Engineer: How does a small protein grip a mostly helical surface where acidic side chains, which are costly to pull out of water, lie among hydrophobic ones? The target is a YCII-related domain-containing protein from Peptoniphilus, and the design is an 87-residue minibinder.

Target: MNSYLIIGNLKKNKELDEDFEKILEEHLNYHENEVDLGNLIISGPKDDGGGIGIYLGDDVKDFCDNDPLVLEGYLEYQITKFYPNTINKNLIELFIQ

Starting binder: SSQEEANLLAGGSDNPRARRLALGLFKKIYRKVEEGRLTEEIIDAIRQQFRLGGATEYLEEFERVKDDKEALEEFLEEVVEALERLQ

The two are predicted to dock like this:
């Protein structure tokens, strides 16, 4: 099963308007559901805006493309495959599924 | 009605975004069940989705069939079809 780093950046030309709060709530729930499915290992906001996460499996592009913040034009993702060669023993079960 | 049924499954919202999100969620759940990967976390996500929408009859049927893979697959197909009918 492939491991992916996903990096979300707020789009420069999109204002964070009155709808953003509602879409953000949908986005957070979307990520929570994907964690429950076992596909998203972790995600969270990063200091310069947007977010970062670790995703397992080949559905990563579909997951990113259907994120409510992406669909409404607030966010875009970069997706990079990586190999978790060194990992804390307490986290191994999350990657073995 | 078809709209009312879809709204129950989408967390009680008539918002098209909520319907798209619910449809995506249940399709992913269906694939996990087909693969034999029904976890406690997925079960709780299903319960939360139905409770959010007040989908009491759907929740009761889920609890009845969740331990029978074939019956659960048929149930989830019905959920997906109900969400797709407005497409």
């Amino acid at each position: 099963m492939n491991s992916y780093l996903i990096i979300g950046n707020l789009k420069k030309n999109k204002e964070l308007d009155e709808d953003f709060e509602k879409i953000l709530e949908e986005h957070l729930n979307y990520h929570e559901n994907e964690v429950d499915l076992g596909n998203l290992i972790i995600s969270g906001p990063k200091d310069d805006g947007g977010g970062i996460g670790i995703y397992l499996g080949d559905d990563v592009k579909d997951f990113c493309d259907n994120d409510p913040l992406v669909l409404e034009g607030y966010l875009e993702y970069q997706i990079t495959k990586f190999y978790p060669n060194t990992i804390n023993k307490n986290l191994i079960e999350l990657f073995i599924q | 009605s078809s709209q009312e049924e879809a709204n129950l499954l989408a967390g009680g919202s008539d918002n098209p975004r909520a319907r798209r999100l619910a449809l995506g969620l249940f399709k992913k759940i269906y694939r996990k069940v087909e693969e034999g990967r029904l976890t406690e976390e997925i079960i709780d996500a299903i319960r939360q989705q139905f409770r959010l929408g007040g989908a009491t009859e759907y929740l009761e049927e889920f609890e009845r069939v969740k331990d029978d893979k074939e019956a659960l697959e048929e149930f989830l197909e019905e959920v997906v079809e109900a969400l797709e009918r407005l497409q």

Analyst: Every structure and binding outcome here is a computed prediction, not a measurement. Each step is compared with the reference, meaning the best design so far.

Engineer: What's K to M at binder position 28 likely to do to binding?

Analyst: Likely diminish it greatly. K28, in the binder's second helix, lies against target E34 and L37 and forms a salt bridge with E34. Methionine offers similar length without the charge, and the variant has no reliable bound arrangement, which suggests the charge pair matters.

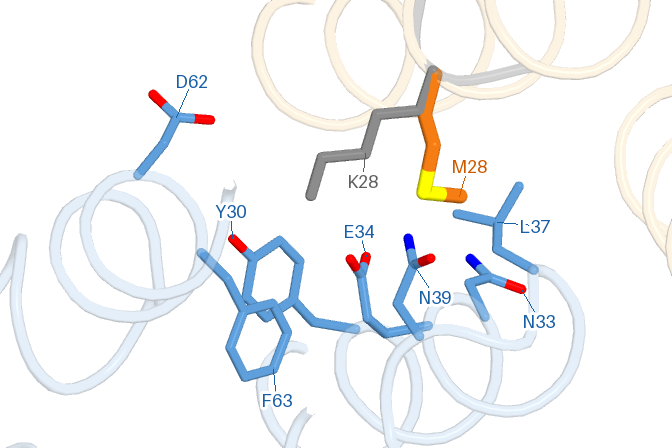
K to M at position 28 overlaid on the reference pose, with the old side chain gray, the new one orange, and target residues including E34 and L37 blue. Throughout, dashed lines are the polar contacts of just the one model drawn; the text goes by what most predictions agree on, which may be fewer bonds.

Engineer: Which direction does binding move with R to K at position 17?

Analyst: Sharply downward, in the prediction. R17, also in helix 2, touches target E26 and E72 and pairs its charge with E26. The lysine variant cannot be placed with confidence. It is still positive, so arginine's reach or its broad hydrogen-bonding tip may be what counts.

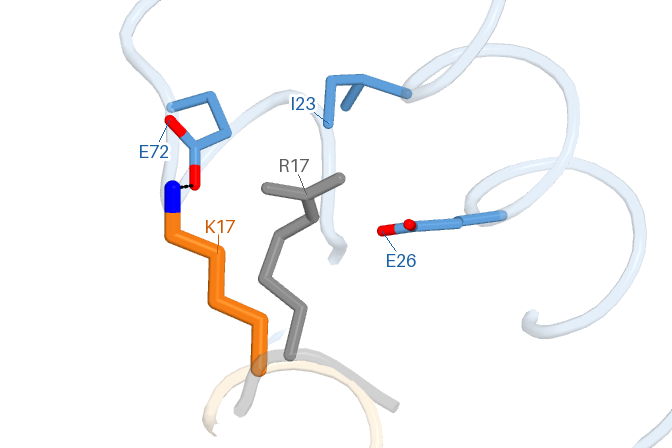
R to K at position 17, with target I23, E26 and E72.

Engineer: Is K to E at position 32 an improvement over the reference?

Analyst: No, it's predicted to be a large step backward. K32 in helix 2 rests on target L37 and hydrogen-bonds to target N39. No dependable complex emerges with glutamate, plausibly because it cannot donate that bond and brings negative charge toward an acidic surface.

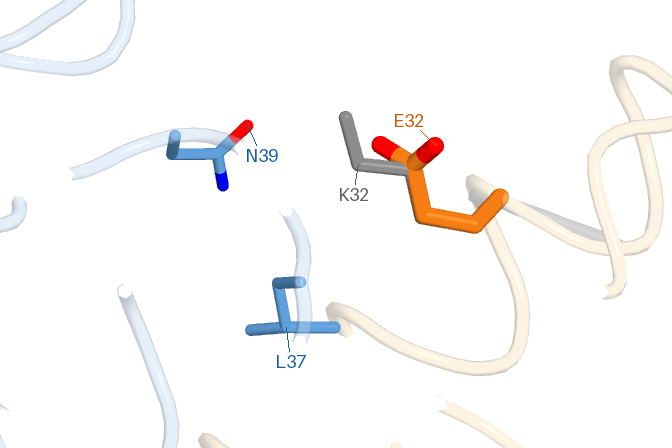
K to E at position 32 on the reference pose, with target L37 and N39.

Engineer: What's L to W at position 21 likely to do?

Analyst: Likely weaken binding a great deal. L21 in helix 2 sits against target Y30 and P68, whose rings suit a nonpolar partner. Tryptophan may be too bulky for that space, though its own placement is uncertain.

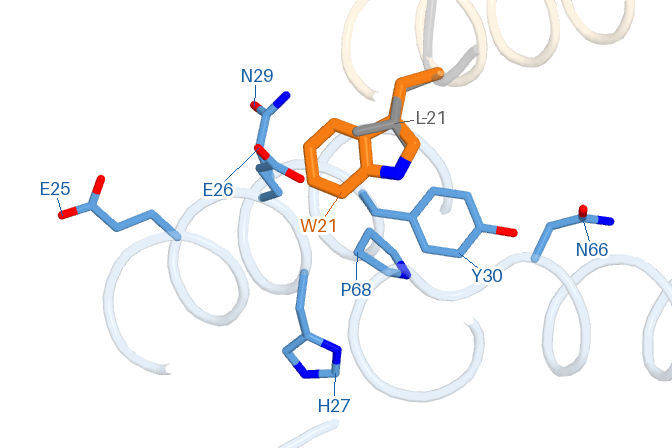
L to W at position 21 on the reference pose, with target Y30 and P68.

Engineer: Which way does binding go with K to P at position 28?

Analyst: Far downward, by the prediction, with no credible bound structure. Proline cannot replace lysine's salt bridge to target E34, and because it lacks a backbone amide hydrogen it probably disturbs helix 2 as well.

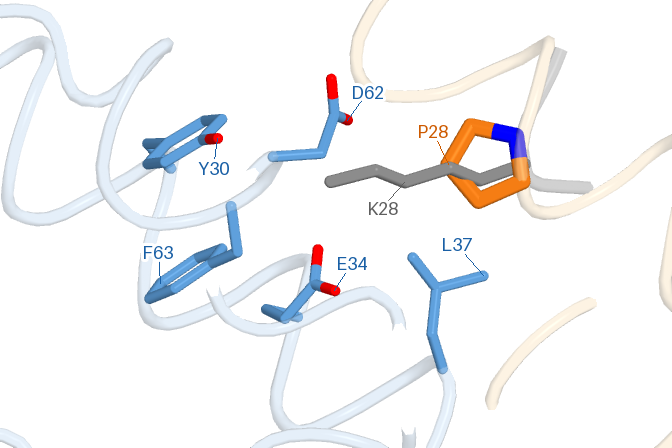
K to P at position 28 on the reference pose, with target E34 and L37.

Engineer: Does R to L at position 37, together with A to G at position 45, improve on the reference?

Analyst: No, predicted binding is worse. Binder R37 is in a loop with no consistent target contact, while A45 in helix 3 touches target D36. The variant's docking is unresolved. Glycine may remove that contact and loosen the helix, but the two mutations' effects cannot be separated.

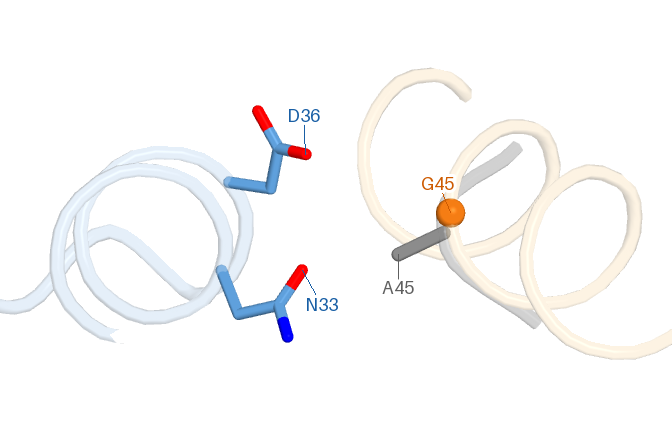
A to G at position 45, with target N33 and D36.

Engineer: What should I expect from I to N at position 42?

Analyst: Expect much weaker binding. I42 in helix 3 makes a hydrophobic contact with target L37. The variant has no trustworthy placement, and a polar amide is presumably a poor partner for leucine.

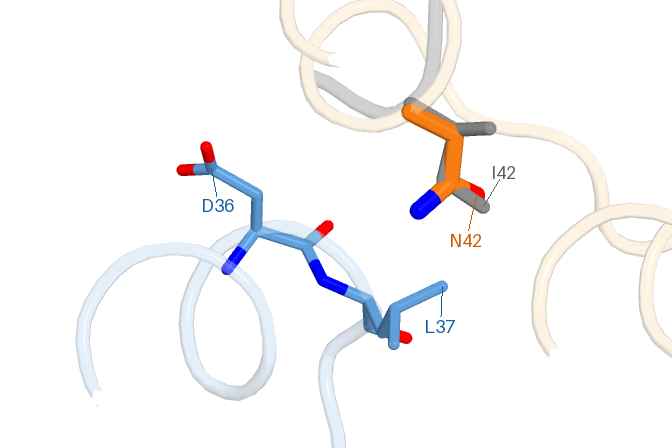
I to N at position 42 on the reference pose, with target D36 and L37.

Engineer: Where does binding move with L to E at position 25 plus E to A at position 73?

Analyst: Steeply downward, as modelled, and the bound geometry is unclear. L25 in helix 2 lies against target N33, whereas E73 in helix 5 has no lasting contact. A new acid near target E34 could be repelled, but neither mutation is tested alone.

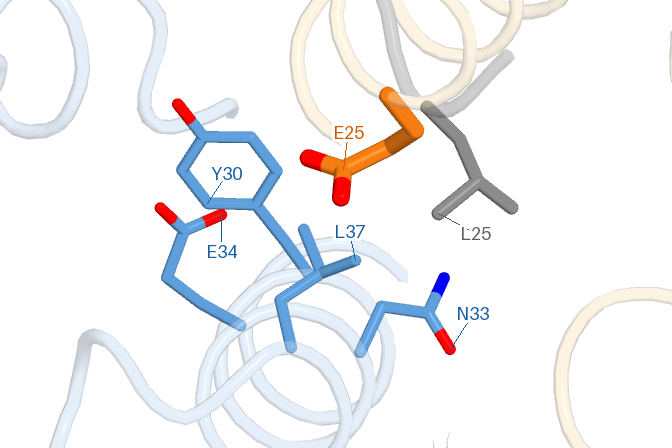
L to E at position 25, with target Y30, N33, E34 and L37.

Engineer: Is K to Y at position 32, with A to M at position 45, an improvement?

Analyst: No, it's a large predicted setback. Binder K32 meets target L37 and N39, and binder A45 meets target D36. Both replacements add bulk and one removes a positive charge. With two mutations and no reliable complex, the cause stays open.

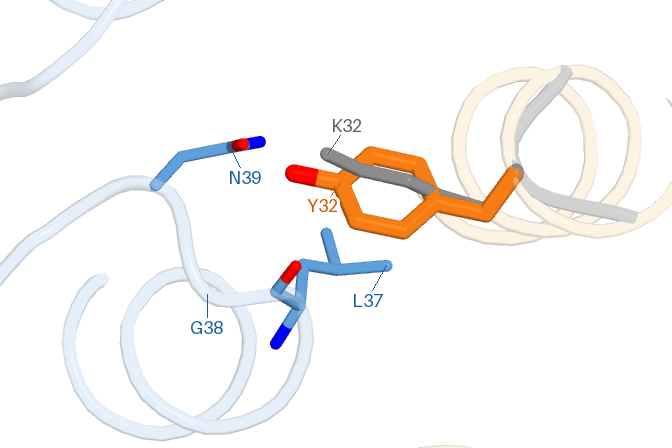
K to Y at position 32 on the reference pose, with target L37, G38 and N39.

Engineer: What's Q to R at position 48 likely to do to binding?

Analyst: Likely enhance it greatly. Q48 in helix 3 only grazes target N29. Arginine lies against target E32, forms salt bridges with target E32 and D36, and hydrogen-bonds to target N33. A long, positive side chain appears well suited to these acids, a helical turn apart. This variant becomes the reference.

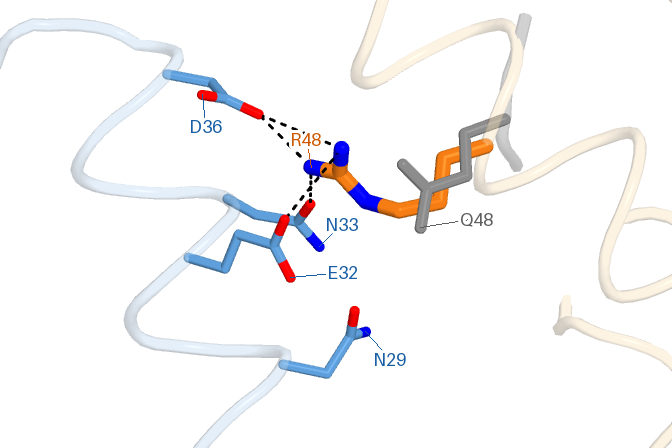
Q to R at position 48, with target N29, E32, N33 and D36.

Engineer: Which direction does binding take with K to Y at position 28?

Analyst: A steep downward one, in the prediction, with no settled pose. Tyrosine could in principle cover target L37 as lysine does, but like methionine and proline it has no positive charge for target E34.

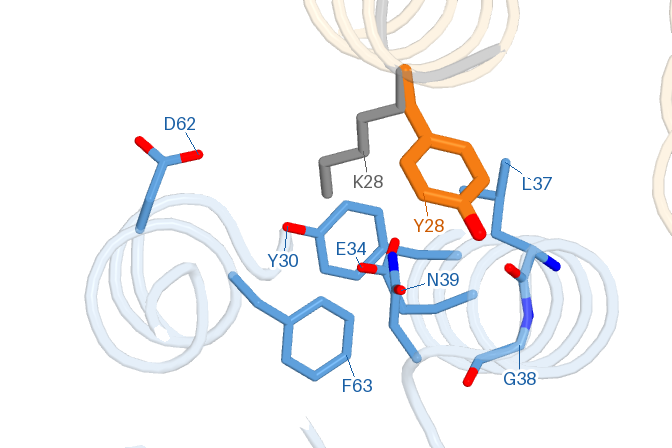
K to Y at position 28 on the reference pose, with target Y30, E34 and L37.

Engineer: Is A to L at position 45 better than the reference?

Analyst: Yes, it's a predicted improvement, and it is carried forward. Alanine reaches only target D36, while leucine spans target N33, D36 and L37. Binder R48 loses its packing and salt bridge with target E32, so the fuller fit at 45 seems to outweigh that cost.

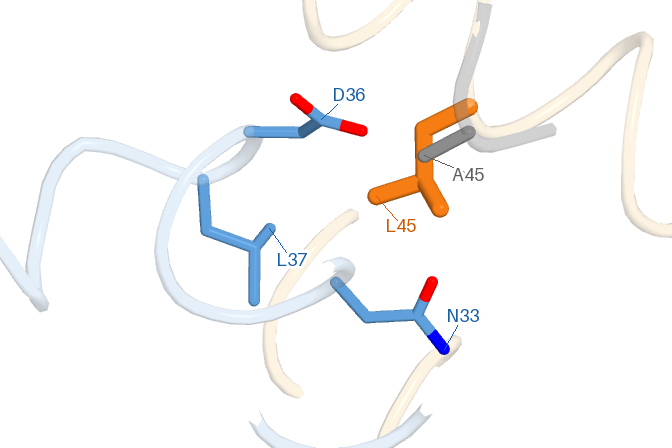
A to L at position 45, with target N33, D36 and L37.

Engineer: What are R to N at position 17 and K to S at position 28 likely to do together?

Analyst: Likely reduce binding severely. In this reference, binder R17 touches target I23 and E26 and bridges to E26 and E72, though it is close to the target's positive K22. Binder K28 still pairs with target E34. Shorter, neutral residues can make none of those salt bridges, and no convincing complex appears. Each mutation's share is unknown.

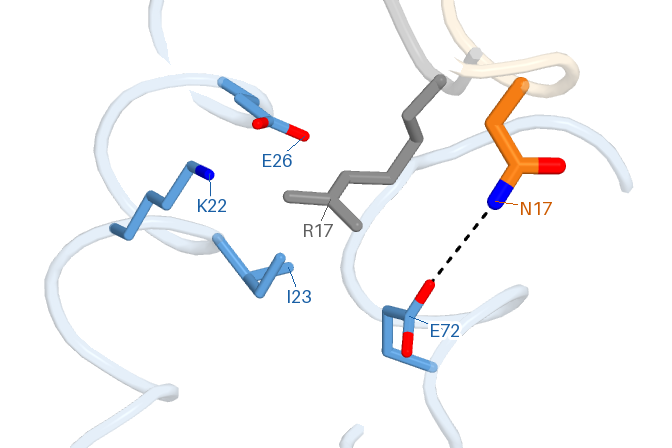
R to N at position 17, with target K22, I23, E26 and E72.

Engineer: Which way does binding move with L to Y at position 45?

Analyst: Strongly downward, as computed. Leucine fits against target N33, D36 and L37, whereas the tyrosine variant has no dependable placement. Its large, rigid ring may overfill the gap between the helices.

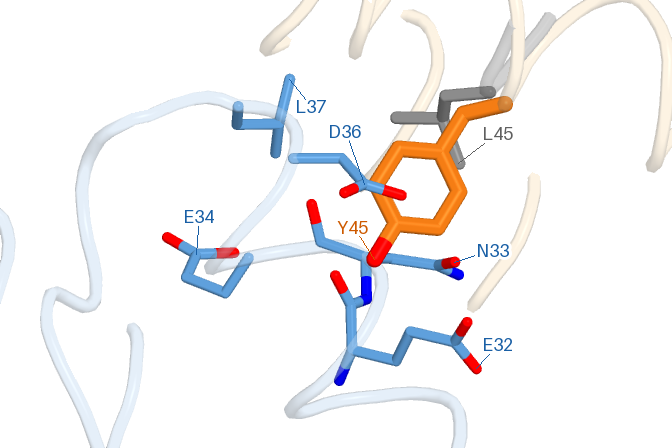
L to Y at position 45 on the reference pose, with target N33, D36 and L37.

Engineer: Is A to I at position 18, with E to R at position 41, an improvement?

Analyst: Yes, predicted binding improves, and both mutations join the reference. A18 in helix 2 has no steady contact, but isoleucine reaches target E26. Position 41 in helix 3 touches target D36 before and after, now with a complementary charge, though no salt bridge appears. Binder R17 sheds its closeness to target K22, along with its packing on E26 and its bridge to E72. Added packing or friendlier electrostatics could explain the gain, and neither mutation is isolated.

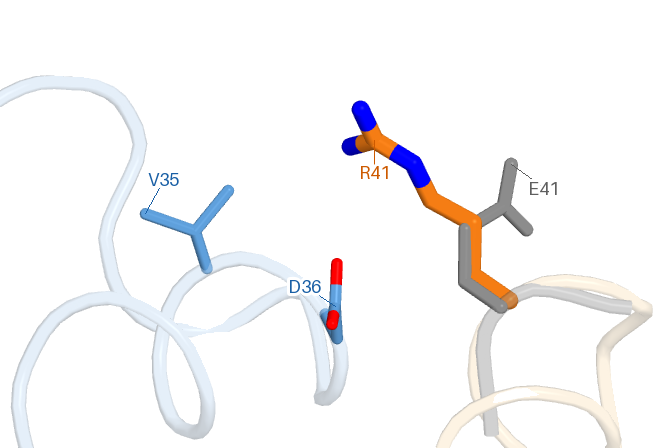
E to R at position 41, with target V35 and D36.

Engineer: What's the likely effect of K to R at position 32?

Analyst: Likely a large loss of binding. Like lysine, arginine rests on target L37 and hydrogen-bonds to its backbone and to target N39. Elsewhere, binder R37 loses the packing it has on target Q97 in this reference, but the contacts don't clearly explain so large a drop.

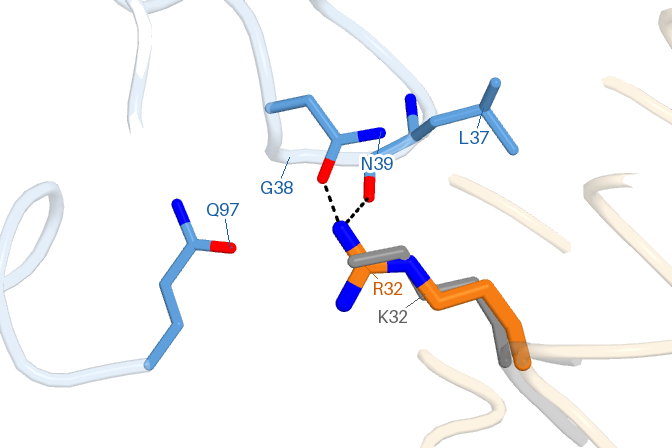
K to R at position 32, with target L37, N39 and Q97.

Engineer: Where does binding go with K to Q at position 28?

Analyst: Far downward, in the prediction. Glutamine keeps the contact with target L37 but loses both packing and salt bridge with target E34. That points to the charge pair, which every replacement tried here lacks.

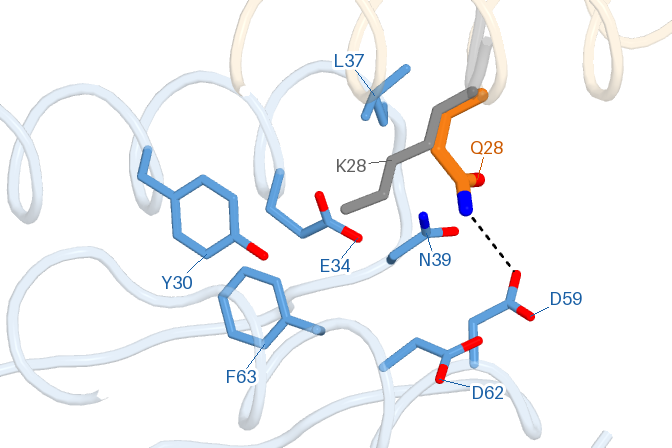
K to Q at position 28, with target E34 and L37.

Engineer: Does L to G at position 45 improve on the reference?

Analyst: No, it's a long step backward for predicted binding. Leucine's contacts with target N33, D36 and L37 shrink to a faint brush with D36. Glycine probably leaves a gap and may also make helix 3 less stable.

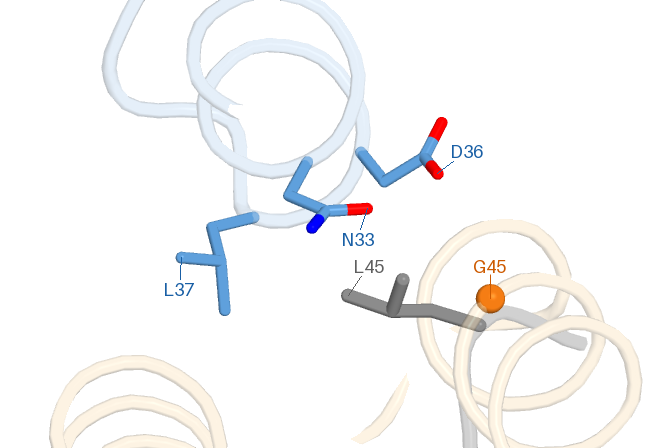
L to G at position 45, with target N33, D36 and L37.

Engineer: Which design ranks best overall?

Analyst: The one combining A to I at position 18, E to R at position 41, A to L at position 45 and Q to R at position 48. It is predicted to bind far better than the start, with a confidently modelled interface.

Its sequence: SSQEEANLLAGGSDNPRIRRLALGLFKKIYRKVEEGRLTERIIDLIRRQFRLGGATEYLEEFERVKDDKEALEEFLEEVVEALERLQ

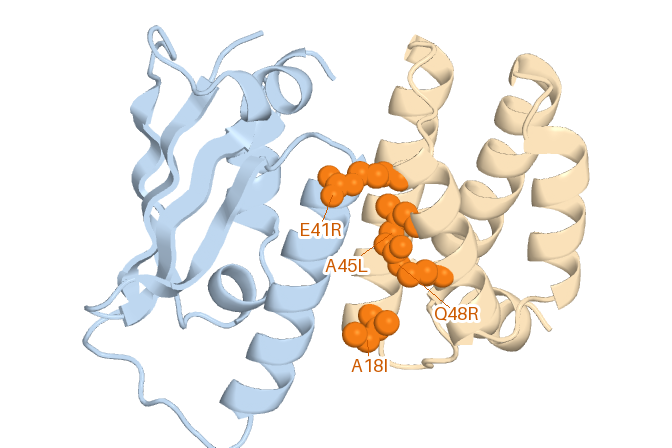
The whole final complex, with the target pale blue, the binder pale orange and the side chains that differ from the start as orange spheres.

Engineer: So what does this target want from a binder?

Analyst: The predictions favor two helices that meet its acids with positive side chains. Binder R17 pairs with target E26, K28 with E34, R31 with D59 and R48 with D36, which R41 also touches. Binder K32 hydrogen-bonds to target N39 and the L37 backbone, and loop residue R37 reaches target Q97. R31 is never varied, so its importance rests on the modelled contact alone.

Among those charges, they favor medium-sized aliphatic side chains: binder L21 against target Y30 and P68, L25 against N33, I42 against L37, and L45 across N33, D36 and L37. Binder I18 adds packing on target E26, though its benefit is seen only alongside R41.

They disfavor removing the charge at 28, putting aromatic bulk at 21 or 45, shrinking 45 to glycine, or placing asparagine at 42. Matching charge is not enough either, since the predictions strongly prefer arginine to lysine at 17 and lysine to arginine at 32.